Designing a minibinder against a Peniophora YCII-related protein

The surface covered by the binder consisted of a helix bearing both hydrophobic and charged side chains, a neighboring strand, and a short helical turn leading into a loop. It belonged to a YCII-related domain-containing protein from an unclassified Peniophora.

Target sequence: MSAGAANLTSATTPSVKHKFVVWAPDQVDALTRRLSVREAHLKGAGQLKEKGILLYGGATLTPESIAAIQPSEKKMTGSMLLYEAESIDVIREIIEKDVYYVNNVWDTGKIVIAPFVGAMPWPAN

Starting binder: MPFEWTDEEFRIAAGELLERLEKRGDPESARALRRIIEEFEASGNLEEARRKLQALVRELERRAS

Here is the predicted structure of the unmutated complex.
Amino acid sequence: MSAGAANLTSATTPSVKHKFVVWAPDQVDALTRRLSVREAHLKGAGQLKEKGILLYGGATLTPESIAAIQPSEKKMTGSMLLYEAESIDVIREIIEKDVYYVNNVWDTGKIVIAPFVGAMPWPAN
Amino acid sequence: MPFEWTDEEFRIAAGELLERLEKRGDPESARALRRIIEEFEASGNLEEARRKLQALVRELERRAS
Repeated sequence: MSAGAANLTSATTPSVKHKFVVWAPDQVDALTRRLSVREAHLKGAGQLKEKGILLYGGATLTPESIAAIQPSEKKMTGSMLLYEAESIDVIREIIEKDVYYVNNVWDTGKIVIAPFVGAMPWPAN
Repeated sequence: MPFEWTDEEFRIAAGELLERLEKRGDPESARALRRIIEEFEASGNLEEARRKLQALVRELERRAS
């Protein structure tokens, strides 16, 4: 028994994925721009979620928002996103093409992208 | 399961915008936004509320240009 030369395989896709956390503060006075492109941002996020790349996300708030009783007293300050992908370069490309990046909703000079290892099981749902 | 607004996200975003419109003295836009919020609270129809909010916000950006 032996493997013949005719057993050449096609190119393999990497199967190893890593987790990345992204914290993306908003620009000053970004609220109207954030809201005007939010539907497009969610469409992109939905596609990434279907592909298993985007795992979690949401808007960050001011600390004062925790004590606020009225919604009008809460203030959005940016985004927090969690991804799983083959490399940080994939995440950078995703972030740099995001409508929030392109439209200066995010303060692009302050975006943090870091590889991430979890200390507990990933939440379901 | 699409990635969607939650009621909480909508209330925060709409509330923050309403406060801003009231402070800058745009009562027509503030009244329009109040109506969107009131309709959402009465009906629970988040999809309609977010579409109306989007339309209002795009109009506000056109006026500011």

The 65-residue binder met this surface with its N-terminal loop and its first and third helices. All structures and effects on binding described here were computed, not measured in a laboratory. Substitutions refer to the binder, and each design was built on and compared with the baseline, the best design up to that point.

1. Our model estimated that E4W+E9R diminished binding. Loop residue Glu4 had only grazed target Leu42, but Glu9 in helix 1 had formed a salt bridge with target Arg38. Arginine there may have replaced attraction with repulsion, although the variant could not be placed reliably and neither substitution was tested alone.

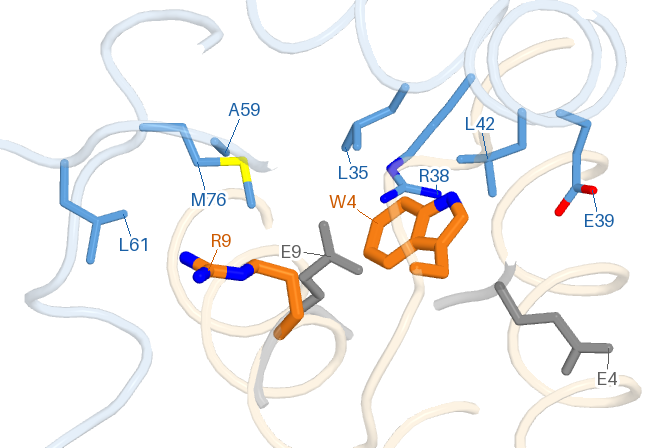
E4W+E9R laid onto the earlier pose near target Arg38 and Leu42, with old side chains gray, new ones orange and target residues blue. In every panel, a dashed line is a polar contact in that particular model; the text counts only contacts that most of the models share.

2. Carrying R20K+Q54M, the binder was predicted to match the baseline. Position 20 remained peripheral. In helix 3, methionine gave up the hydrogen bond from Gln54 to the backbone of target Ser36 and packed against target Leu35 and Ser36, perhaps an even trade.

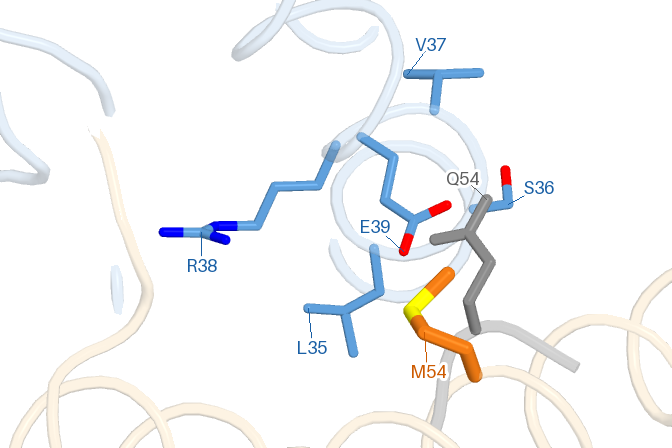
Q54M beside target Leu35, Ser36 and Glu39.

3. For F3Y+E16D, modelled binding persisted essentially unchanged. Phe3 had lain against target Leu42, Ala45, Leu54 and Gly57, whereas tyrosine kept only Leu42. In helix 1, the shorter Asp16 lost a hydrogen bond to the backbone of target Met76 but gained a salt bridge with target Lys75.

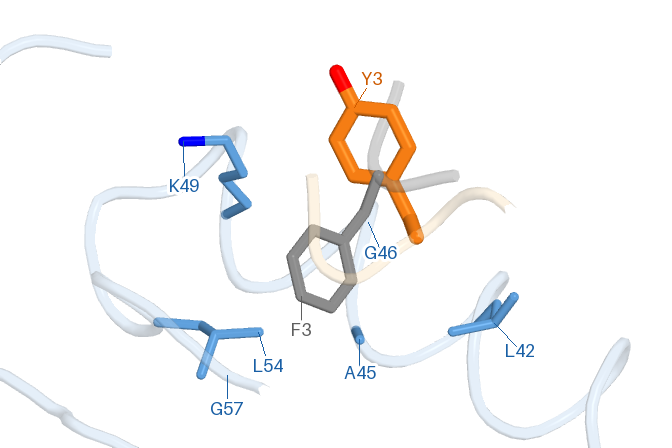
F3Y near target Leu42, Ala45, Leu54 and Gly57.

4. The verdict on E19R was no change in predicted binding. Reversing this charge in helix 1 replaced a salt bridge to target Lys75 with a hydrogen bond to the backbone of target Ser72, suggesting that the bridge was dispensable. The binder's Ile12 also reached target Pro71.

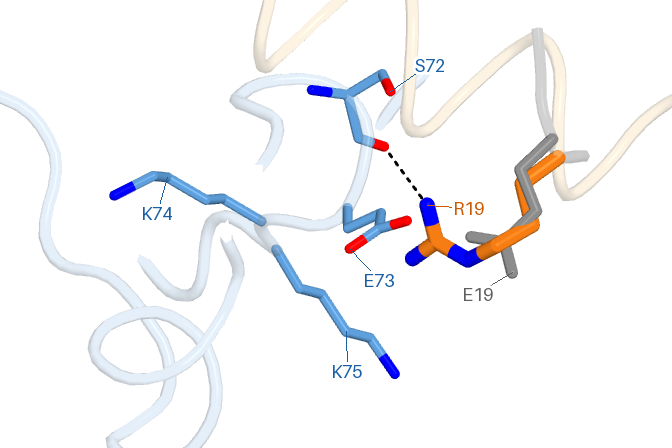
E19R near target Ser72 and Lys75.

5. The model estimated that E16Q left binding about the same. Glutamine, similar in shape to glutamate but uncharged, still packed against target Leu31 and Lys75 and hydrogen-bonded to the backbone of target Met76.

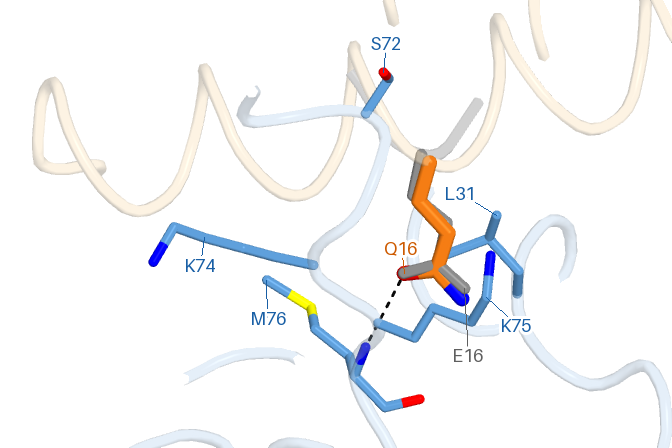
E16Q among target Leu31, Lys75 and Met76.

6. With R11N+E19D, predicted binding stayed level with the baseline. Both helix 1 side chains became shorter. Asn11 only brushed target Pro71, against which arginine had rested, while Asp19 preserved the salt bridge with target Lys75.

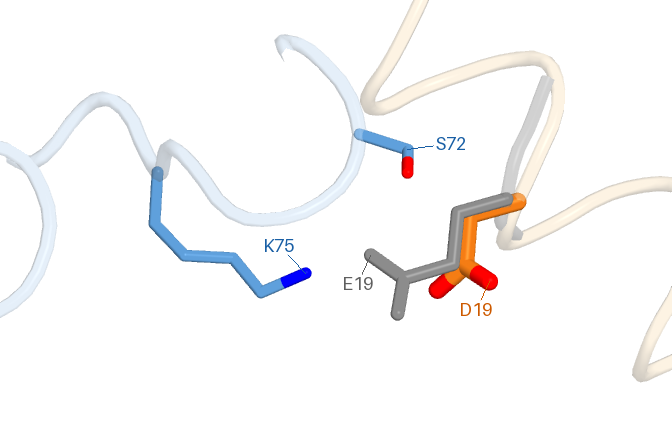
E19D near target Ser72 and Lys75.

7. For F3A+E16L, predicted binding deteriorated. No dependable pose emerged, but alanine lacked the ring that had covered target Leu42 and Ala45, and leucine's side chain could not hydrogen-bond to the backbone of target Met76. Either loss might have mattered.

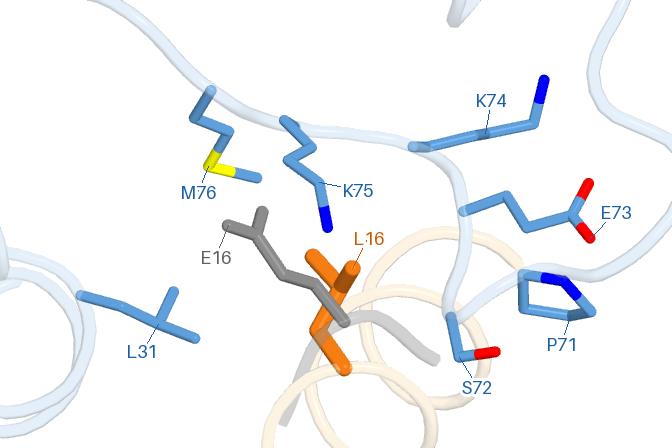
E16L near target Leu31, Lys75 and Met76.

8. In short, I12L+E16R was expected to weaken binding. Ile12 had nestled among target Leu61, Lys74 and Met76, where leucine's different branching might have fitted poorly. Arg16 would have brought positive charge toward target Lys75. With the pose uncertain, both explanations remained conjecture.

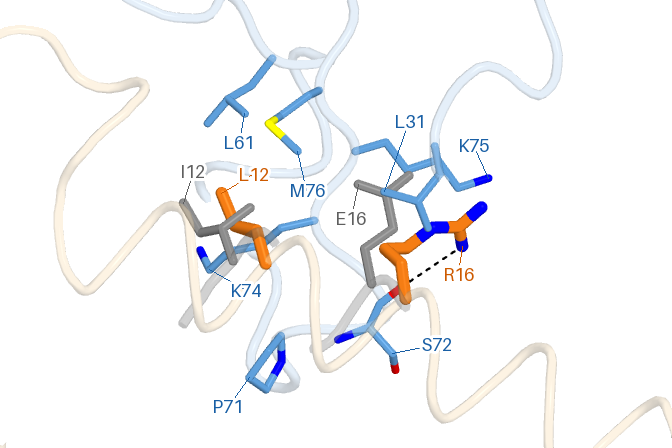
I12L+E16R near target Leu61, Lys74, Lys75 and Met76.

9. Our model estimated that F40L boosted binding greatly, and this design became the baseline. Neither phenylalanine nor leucine at this helix 2 position made steady contact with the target. Elsewhere, the binder's Trp5 gained packing against target Ala45 and Gly46, and its Glu9 against target Met76, while its Phe3 left target Leu42, Ala45 and Gly57. The smaller side chain may have acted indirectly, altering the binder's own packing and thus the seating of its loop.

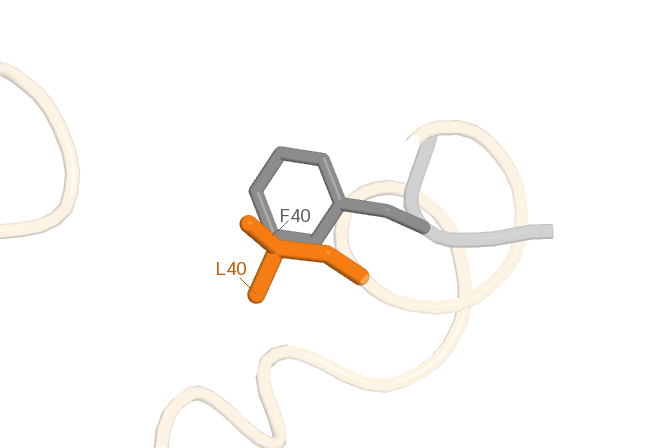
F40L, with no target residue close enough to be drawn.

10. Carrying F10Y+E16Q, the binder was predicted to bind far less well than the baseline. Tyr10, like phenylalanine, scarcely reached target Arg38. Gln16 kept the contacts of glutamate and added one with target Lys74. These contacts did not explain the decline.

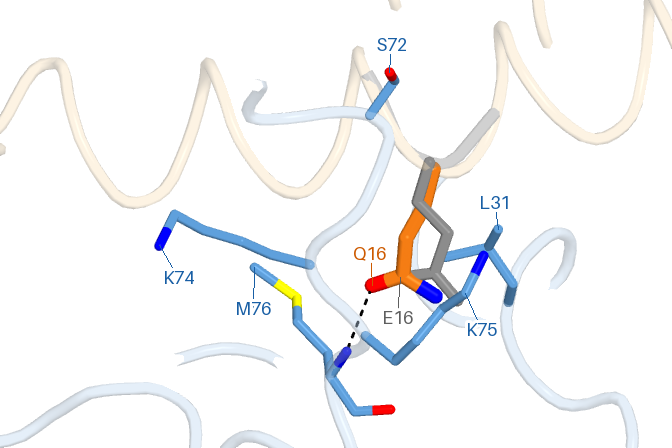
E16Q beside target Leu31, Lys74, Lys75 and Met76.

11. For E16V+L17V, modelled binding deteriorated sharply, and the pose was unresolved. Valine could not reproduce the hydrogen bond from Glu16 to target Met76, and might have fallen short of target Leu35, which Leu17 had touched. Adjacent beta-branched residues could also have destabilized helix 1.

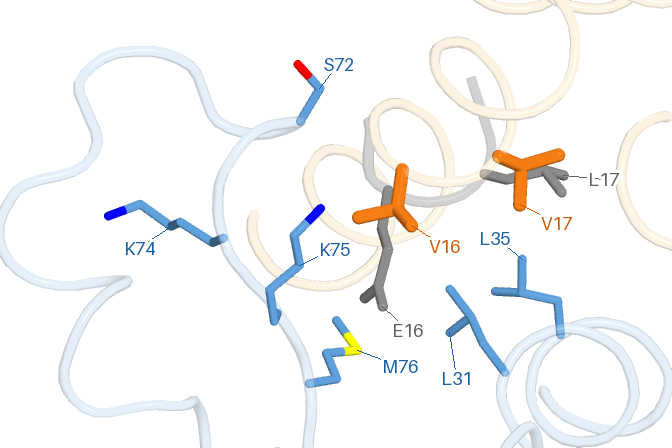
E16V+L17V near target Leu31, Leu35 and Met76.

12. The predicted outcome for E19M+R50A was much weaker binding. Salt bridges disappeared from position 19 to target Lys75 and from position 50, in helix 3, to target Glu39. The binder's Trp5 also slipped off target Leu42 and Ala45. Because design 4 had tolerated losing the Lys75 bridge, R50A was the likelier cause, though it was not tested alone.

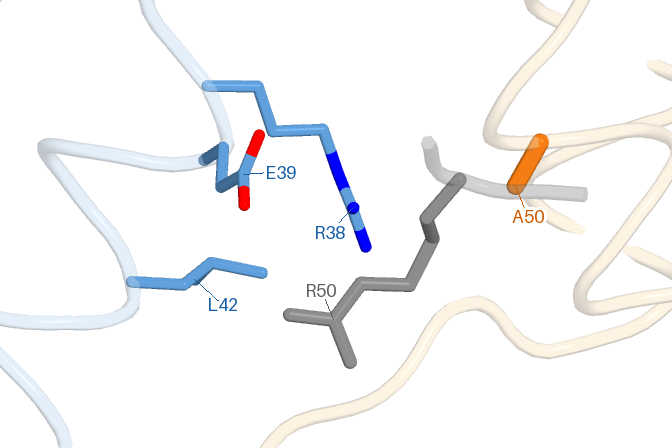
R50A near target Arg38, Glu39 and Leu42.

13. The model estimated that E16Q alone diminished binding greatly. It yielded no reliable pose, although the same substitution had been neutral in design 5, before F40L. Glutamate's charge near target Lys75 may have mattered more in this background, but no new contacts were available to check that idea.

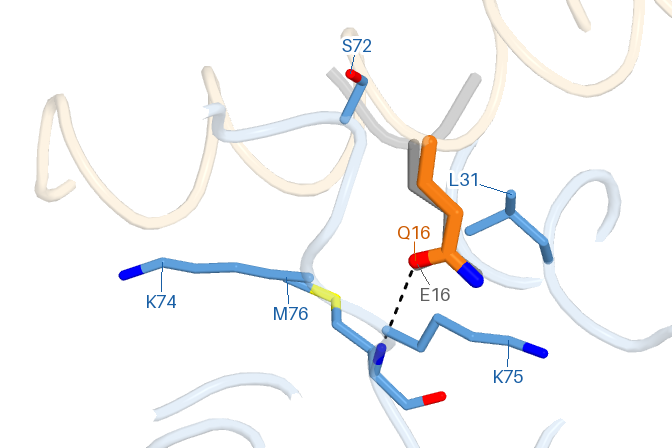
E16Q near target Leu31, Lys75 and Met76.

14. With R11L+E16Q, predicted binding improved, and both substitutions entered the baseline. Arg11 had by now only skimmed target Pro71, whereas leucine packed against it, a natural pairing with proline's nonpolar ring. Gln16 retained the backbone hydrogen bond to target Met76 and added contact with target Lys74. This design differed from design 13 only by R11L, so leucine appeared responsible for the gain, at least alongside Gln16.

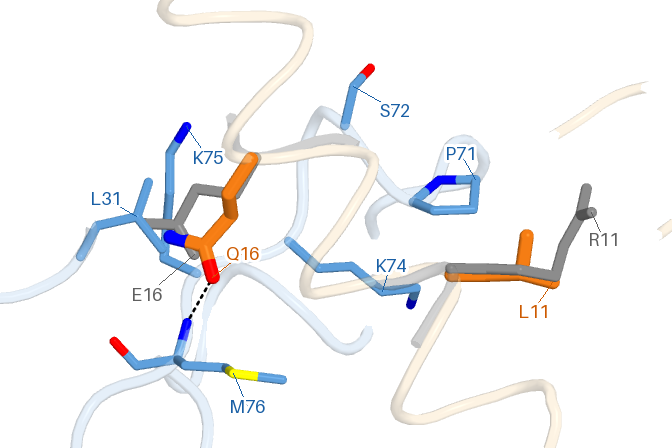
R11L+E16Q near target Pro71, Lys74, Lys75 and Met76.

15. For F3E+F10E, computed binding fell steeply. Phe3 had come to rest on target Gly46 and Lys49, but glutamate found no steady partner. Glu10 formed a salt bridge with target Arg38, yet the pose shifted and the binder's Arg50 lost its packing against target Glu39. The new ion pair apparently could not compensate for removing two aromatic rings.

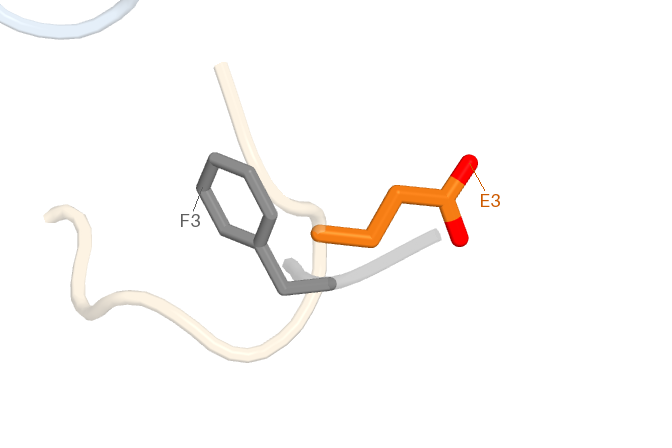
F3E, with the old binder laid onto the new pose and no target residue close enough to be drawn.

16. In short, W5I+V57Y was expected to weaken binding greatly. The broad ring of Trp5 had spanned target Leu42, Ala45 and Gly46, while isoleucine reached only Leu42. In helix 3, Tyr57 added target Ser36 to its contact with Leu35, but the binder's Glu61 lost its hydrogen bond to that serine. Reduced coverage, crowding or both could have been responsible.

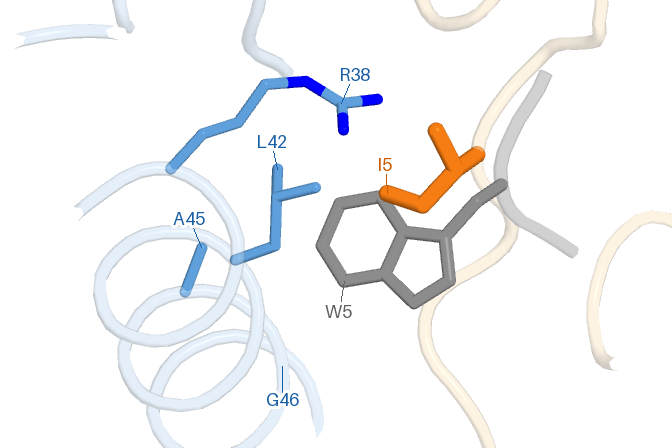
W5I near target Leu42, Ala45 and Gly46.

17. Our model estimated that A13S+E19R boosted binding, and both were kept. Ala13 in helix 1 had only lightly touched the target, whereas serine packed against target Arg38 and hydrogen-bonded to it. Arg19 traded the salt bridge with target Lys75 for packing against target Ser72. The neutral result in design 4 pointed toward serine as the contributor, but that test had used a different background, so the credit remained uncertain.

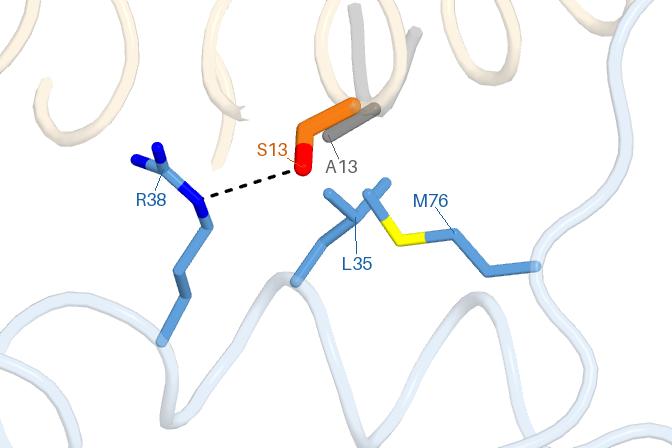
A13S among target Leu35, Arg38 and Met76.

Design 17 was the best overall. It carried R11L+A13S+E16Q+E19R+F40L and was predicted to bind far better than the starting binder, with a confidently modelled interface.

Final binder: MPFEWTDEEFLISAGQLLRRLEKRGDPESARALRRIIEELEASGNLEEARRKLQALVRELERRAS

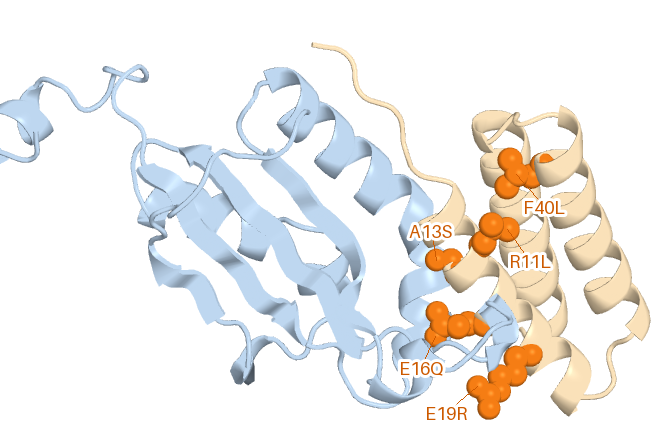
The final complex, with the target pale blue, the binder pale orange and side chains that differ from the start as orange spheres.

The predictions favored a binder that covered the target's nonpolar patches: aromatic rings at binder positions 3 and 5 over the stretch from target Leu42 to Lys49, leucine at 11 on target Pro71, isoleucine at 12 against target Leu61 and Met76, and Leu17 and Val57 on target Leu35. Among polar contacts, they favored Glu9 and Ser13 facing target Arg38, Arg50 paired with target Glu39, and a side chain at 16 able to hydrogen-bond to the backbone of target Met76. Glutamine served there in the best design, but fared poorly with Leu40 unless Leu11 was also present. Position 19 tolerated either charge, and the largest gain came from leucine at 40, away from the interface.

The changes to avoid, according to the predictions, were removing the aromatic loop residues, reversing the charge at 9, truncating Arg50, and placing an aliphatic or positive side chain at 16. Each of these was tested only alongside another substitution, so its individual cost remained an inference.